# Swapping side chains on a minibinder for a streptococcal Rrf2 regulator

The target was an Rrf2 family transcriptional regulator from Streptococcus, and the binder a three-helix protein of 73 residues.

Target sequence: MQISNRFSIGVHILVLVALQEEAEILTSEGLAASVGVNPVIVRKVMSQLRQAQLIQTRQGLAGIELGREPAAISLFDIYQATGGIGADKLFRYHDAPNPQCEVGRTIHGVLDHHLQEVQAAMEAPLKQQSLADILKTSQEKQKG

Starting binder: SEERREFAKEALNTMKILMMLLINQGDSEADRAQLRTLFRAYKYVYEELKKFGDPDAKFFEEYLREFEAALNN

Structure prediction before any mutation:
């Protein structure tokens, strides 16, 4: 069983758009076939990418193009756009649901430290890697 | 909770992608340092998912072994 998330789906879609695949492939159905997910999910992710201005409609023609150069699209931009909970929301233990019981929730304090480490470990490389880096890696794999 | 498990799996998938990118970029000291930091975070979240008894932990265990091997080279 393959486990897919909206972040990885967003990266895949943006790669296909950046490679300027045929318009038939860049439909929700074509993308769903390529990515291997339901077209409803693809439409949701495409809407998220468009709202974040990572894709846009080509002027005067049918089709989709990137909203920015690949080097200007960080993986963090994609993570945020696709509803990946940002670093401040990855684990919600920072916002204790019952602050009046904070004394009895010492275990949450320990877990918050580890979750902060996870959050920090992800944020730096997400912000340092771009769609351009993904494209370079993908093309190298195809050429061997 | 189920919501927490789903967030854990999203984090694991994201870290998996990042580690694969770092491995393909080469062996600079900076890349290896980031890879070690990501591996520690990945292992931590994987162990938490495993404690919940989530059947998808087996999928992430396979990647854990691959990443550990890459770090030991």
């Amino acid at each position: 069983m393959q486990i897919s998330n909206r972040f990885s789906i967003g990266v895949h879609i943006l790669v296909l758009v950046a490679l300027q695949e045929e318009a038939e492939i860049l439909t929700s159905e074509g993308l769903a076939a390529s990515v291997g997910v339901n077209p409803v999910i693809v439409r949701k992710v495409m809407s998220q990418l468009r709202q974040a201005q990572l894709i846009q409609t080509r002027q005067g023609l049918a089709g989709i193009e990137l909203g920015r150069e690949p080097a200007a699209i960080s993986l963090f931009d994609i993570y945020q756009a696709t509803g990946g909970i940002g670093a401040d929301k990855l684990f919600r233990y920072h916002d204790a649901p019952n602050p009046q019981c904070e004394v009895g929730r010492t275990i949450h304090g320990v877990l918050d430290h580890h979750l902060q480490e996870v959050q920090a470990a992800m944020e730096a490389p997400l912000k340092q890697q771009s769609l351009a880096d993904i494209l370079k890696t993908s093309q190298e794999k195809q050429k061997g | 909770s189920e919501e927490r498990r789903e967030f854990a799996k999203e984090a694991l998938n994201t870290m998996k992608i990042l580690m694969m990118l770092l491995i393909n970029q080469g062996d600079s000291e900076a890349d290896r340092a980031q890879l070690r930091t990501l591996f520690r975070a990945y292992k931590y979240v994987y162990e938490e998912l495993k404690k919940f008894g989530d059947p998808d932990a087996k999928f992430f265990e396979e990647y854990l072994r691959e990443f550990e091997a890459a770090l030991n080279n």

The site was a largely helical, hydrophobic surface around target residues V118, M122, P125 and L126, flanked by the N-terminal stretch carrying I3, N5 and F7. All structures and changes in binding here were predicted, and none was measured. Each trial swapped binder residues on the incumbent, the best design up to that point.

## Trial 1: Q34F and V45M

On binder helix 2, Q34 hydrogen-bonded to target Q128 and V45 rested on target V118. Predicted affinity fell sharply, and no reliable complex emerged. A lost polar partner or added bulk could have been responsible.

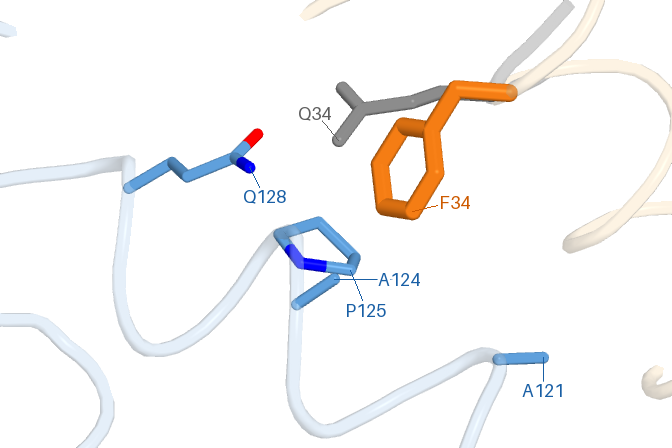
Q34F overlaid on the earlier pose near target P125 and Q128, with the old side chain gray, the new one orange and target residues blue. These views use one predicted model apiece and draw its polar contacts as dashes; the text goes by what most predictions agree on, which may be fewer bonds.

## Trial 2: R4V and T14F

On helix 1, R4 touched target Y93, while T14 sat among target F7, Y79, M122 and L126. The pair was computed to be very unfavorable, leaving the binding mode uncertain. Phenylalanine may have overfilled that pocket, though R4V could have contributed.

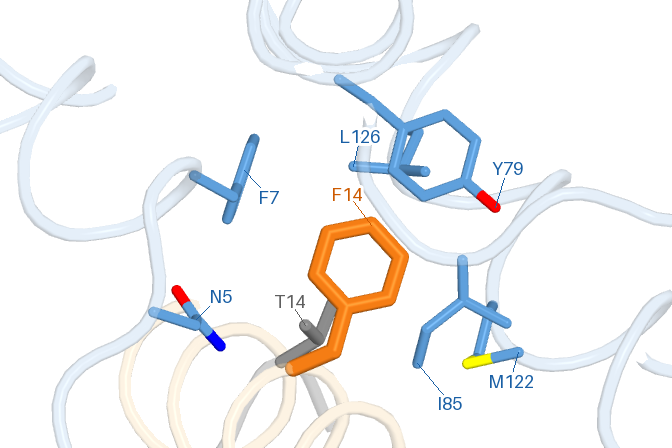
T14F among target F7, Y79, M122 and L126.

## Trial 3: E10D and N13M

Binder E10 lay against target N5, with a backbone hydrogen bond, and N13 only grazed target I3 and N5. Predicted affinity rose greatly, making this the incumbent.

D10 added hydrogen bonding to N5, as did binder T14, and M13 settled against I3 and N5. Both swaps plausibly improved the fit to the target's N-terminus.

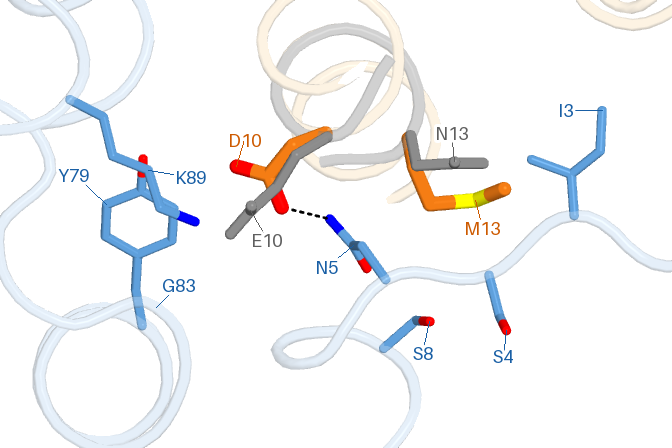
E10D and N13M beside target I3, S4 and N5.

## Trial 4: D10E and Q25K

Binder D10 hydrogen-bonded to target N5, and Q25 to target Q129. The variant was far inferior by the score. E10 kept the bonds to N5, but K25 found no lasting partner and binder N24 left target T137. That suggests trouble at the end of helix 1, without clearing D10E.

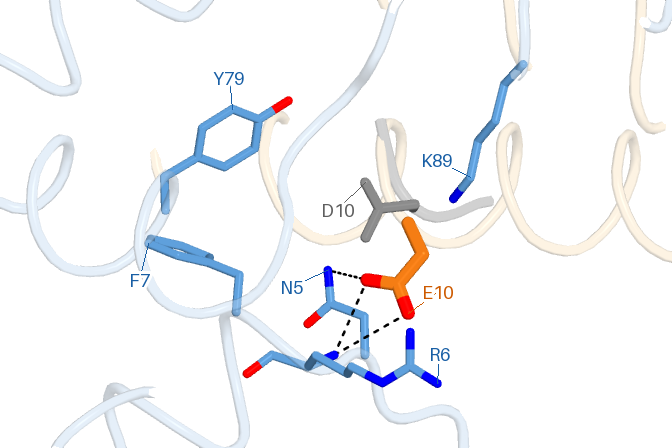
D10E near target N5, R6 and F7.

## Trial 5: E3F

Binder E3, early in helix 1, merely brushed target Y93. Predicted affinity was higher with phenylalanine, and the variant became the incumbent. F3 made no persistent target contact in this model, so contacts did not explain the gain.

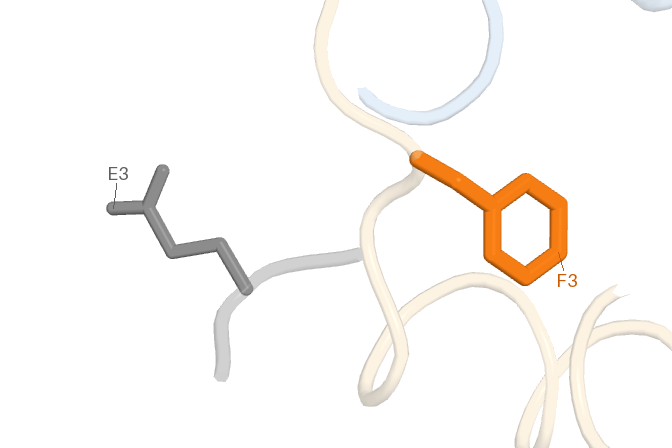
E3F with the old binder overlaid on the new pose and no target residue close enough to draw.

## Trial 6: F7R and D10F

Binder F7 leaned on target L90, and D10 hydrogen-bonded to target N5. Together the swaps were computed to be strongly unfavorable.

R7 bonded to the backbone of target K89 and L90. F10 reached target F7, Y79, T82 and G83 but kept only the backbone bond to N5. The new contacts apparently could not make up for a weakened polar attachment.

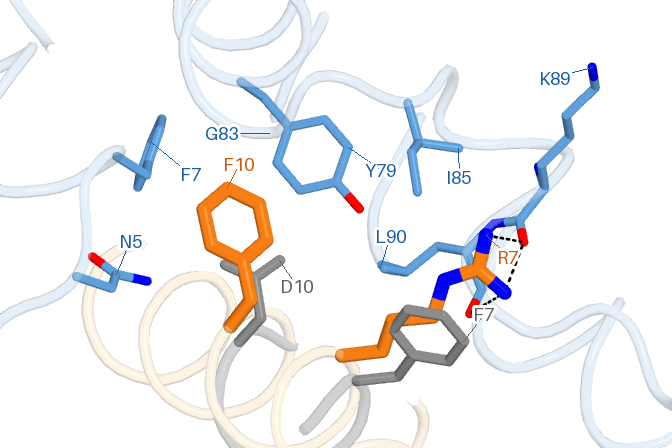
F7R and D10F near target N5, Y79, K89 and L90.

## Trial 7: I17V, L38F and D56E

Binder I17 touched target F7 and S8, L38 touched target P125, and D56, on helix 3, touched target M1 and I3. Predicted affinity was much lower.

V17 lost S8 and E56 lost M1, while F38 spread onto target A121 and M122. Binder Q25 also lost its bond to target Q129. The larger ring may have nudged helix 1 aside, but no swap was tested alone.

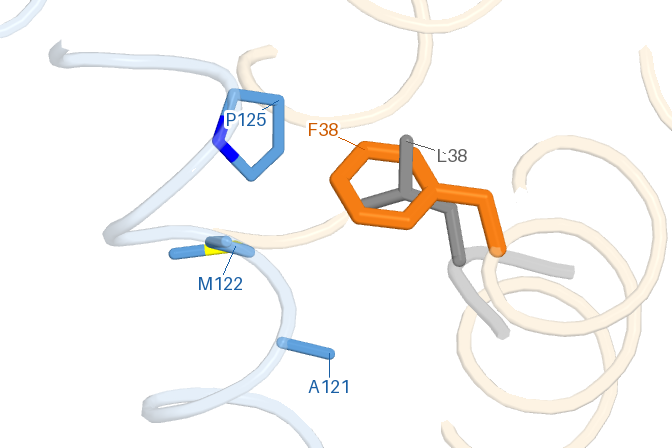
L38F against target A121, M122 and P125.

## Trial 8: L22Y, E47R and F59Y

Binder L22 skimmed target Q129, E47 had no regular partner, and F59 lay on target I3. Predicted affinity hardly moved, so the incumbent stayed.

Y22 met target P125 and Q129 and hydrogen-bonded to Q128. Y59 added target M1, while R47 remained unengaged. These peripheral contacts seemed to add little.

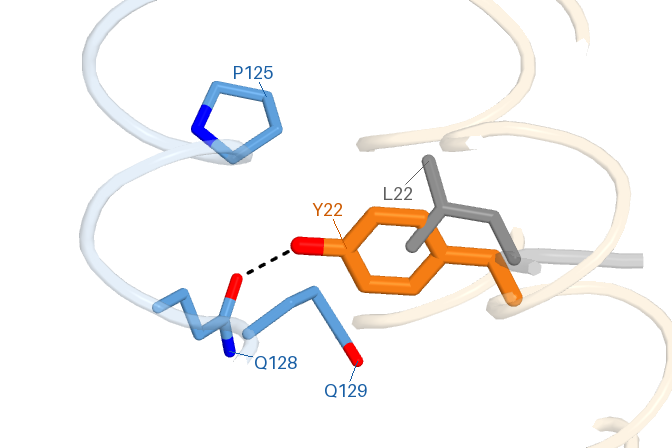
L22Y beside target P125, Q128 and Q129.

## Trial 9: Q34N and K43Q

Binder Q34 touched target P125 and hydrogen-bonded to Q128, whereas K43 had no consistent contact. The score was essentially level, and neither swap was kept. N34 preserved both interactions, suggesting that a shorter amide could do the same job. Q43 stayed off the interface.

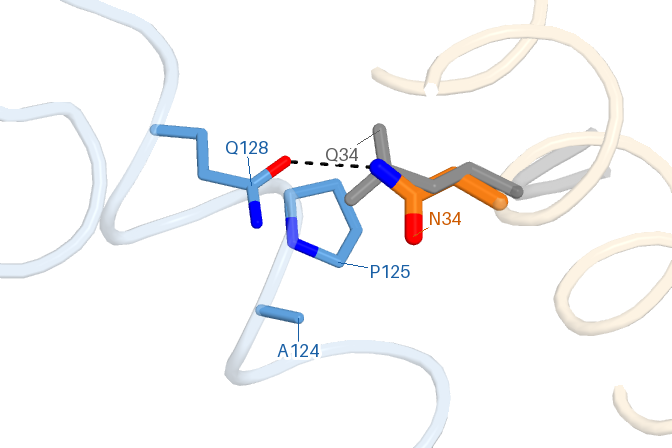
Q34N near target A124, P125 and Q128.

## Trial 10: L22Y and F59Y

The tyrosine swaps returned without E47R, replacing a leucine that grazed target Q129 and a phenylalanine on target I3. The pair was computed to be about neutral and was not adopted. Y22 again bonded to target Q128, perhaps only replacing a bond to water, and Y59 stayed on I3.

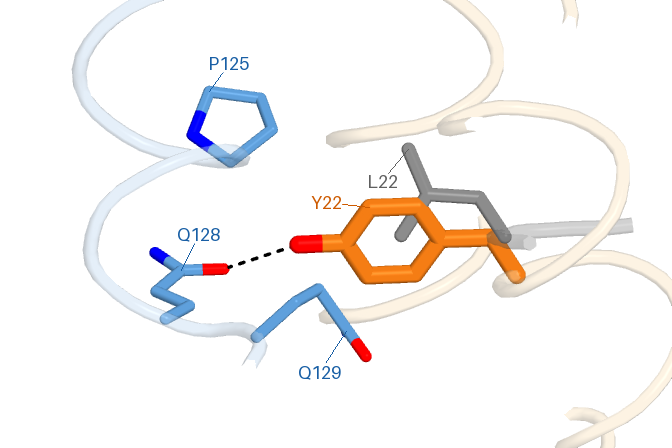
L22Y near target P125, Q128 and Q129.

## Trial 11: D10Y and L21M

Binder D10 held target N5, while L21 lay against target Q129, I134 and T137. Predicted affinity fell steeply.

Y10 hydrogen-bonded to target T82 and the backbone of Y79 and G83, but abandoned N5. M21 kept I134 and shifted toward target L75. As in trial 6, a ring at position 10 seemed to pull away from N5, though both trials included another swap.

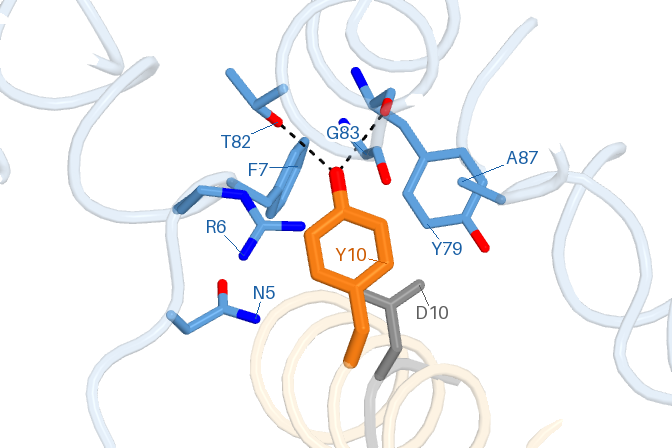
D10Y among target N5, Y79, T82 and G83.

## Trial 12: F59Y

This trial isolated binder F59, which rested on target I3. Predicted affinity was about unchanged, and the incumbent stood. Y59 made the same contact, so the ring probably mattered more than its hydroxyl.

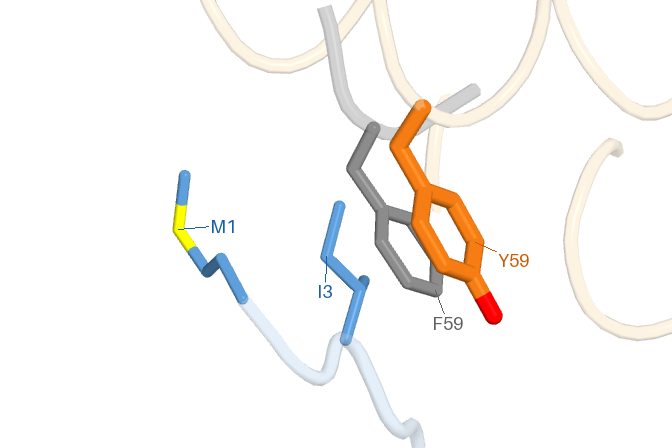
F59Y beside target M1 and I3.

## Trial 13: M15K

Binder M15 nestled against target V118 and M122. Lysine was computed to be highly unfavorable, and the model could not place the binder reliably. The likely cause was the cost of burying a charge against nonpolar side chains.

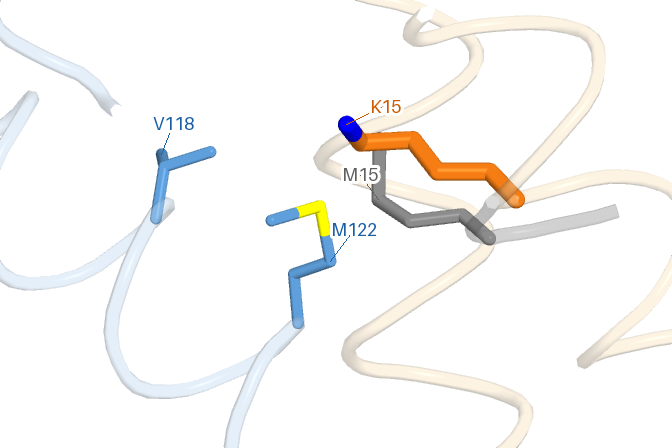
M15K facing target V118 and M122.

## Trial 14: M15K, L21Y and Y44L

Binder M15 covered target V118 and M122, L21 touched target Q129, I134 and T137, and Y44 touched target H114. By the score, the trio was far inferior, with no dependable complex. M15K had done as much alone, so the other swaps could not be judged.

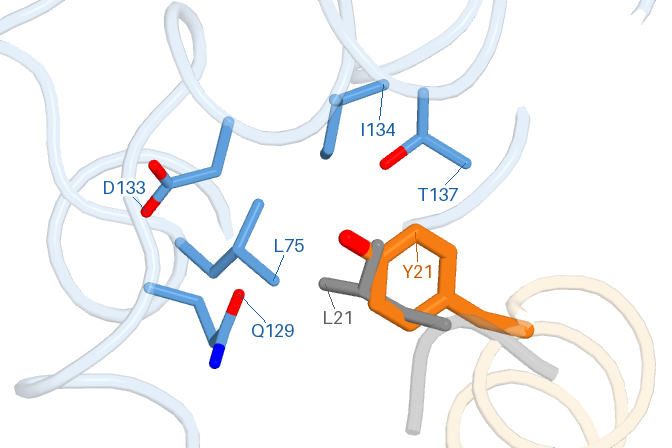
L21Y near target Q129, I134 and T137.

## Trial 15: L18F and F59S

Binder L18 fitted against target P125 and L126, and F59 against target I3. Predicted affinity was far lower, and the docking became uncertain. F18 may have crowded the central surface, or serine may have left I3 uncovered.

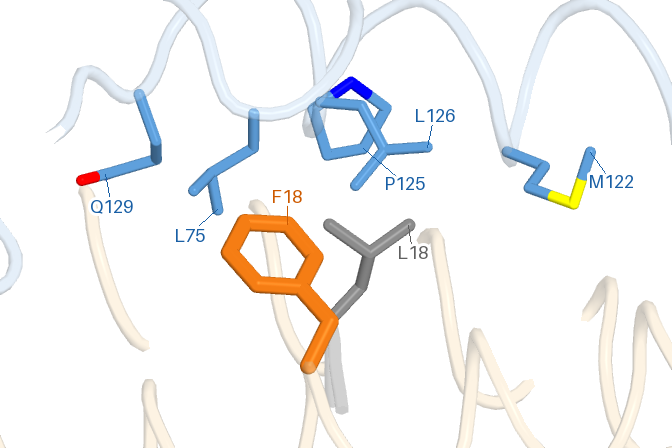
L18F near target M122, P125 and L126.

## Trial 16: F59Y and F60Y

Both of these helix 3 phenylalanines touched target I3. The double swap was computed to be favorable and became the incumbent.

Y59 held I3, Y60 only brushed it, and binder M13 gained target S8. Since F59Y alone was neutral, the benefit probably came from F60Y or the combination, although the contacts offered no clear mechanism.

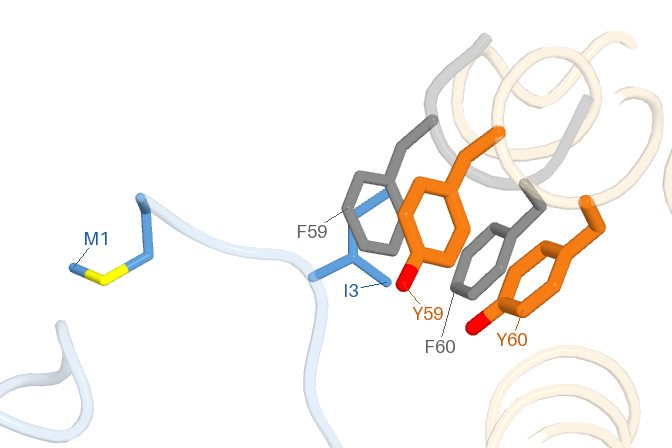
F59Y and F60Y beside target M1 and I3.

## Trial 17: A8L, T14V and V45A

Binder A8 had no stable contact, and V45 touched target V118. T14 hydrogen-bonded to target N5 from the pocket lined by target F7, Y79, M122 and L126. Predicted affinity rose, and all three swaps were kept.

L8 and binder R4 reached target L115, while A45 withdrew from V118. V14 kept the pocket contacts without the hydrogen bond, and D10 lost only its backbone bond to N5. Valine, shaped like threonine but nonpolar, plausibly suited the pocket, though credit could not be divided.

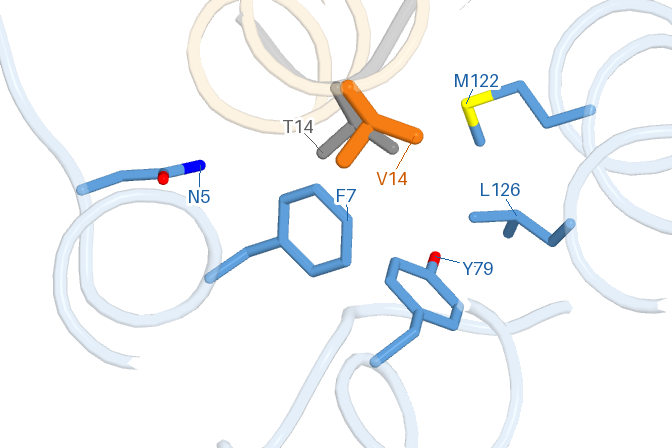
T14V among target N5, F7, Y79, M122 and L126.

## The final design

The best design came from trial 17 and carried E3F, A8L, E10D, N13M, T14V, V45A, F59Y and F60Y. Its predicted affinity was far higher than at the start, with a confidently modelled interface in which binder F3 now touched target I85, L90 and Y93.

Final binder: SEFRREFLKDALMVMKILMMLLINQGDSEADRAQLRTLFRAYKYAYEELKKFGDPDAKYYEEYLREFEAALNN

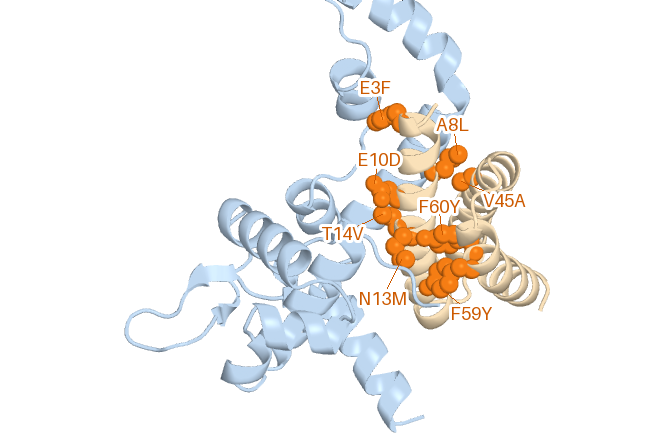
The final complex, with the target pale blue, the binder pale orange and side chains changed from the start as orange spheres.

## What this target wants

The predictions favor a nonpolar face on binder helix 1: a compact residue at 14 for the target's F7, Y79, M122 and L126 pocket, methionine at 15 over V118 and M122, and aliphatic residues at 17, 18 and 21. Binder F3, F7 and L8 extend that face toward target I85 and L115.

At the target's N-terminus, they favor aspartate at binder position 10 bonding to N5, methionine at 13 against I3, and tyrosines at 59 and 60. At the other edge, amides at binder 25 and 34 pair with target Q129 and Q128.

The clearest thing to avoid is lysine at 15. Aromatic rings at 10, 14, 18 and 38 also look risky, although each was tried only alongside other swaps. Extra contacts at the rim, such as those of binder Y22, brought no predicted gain.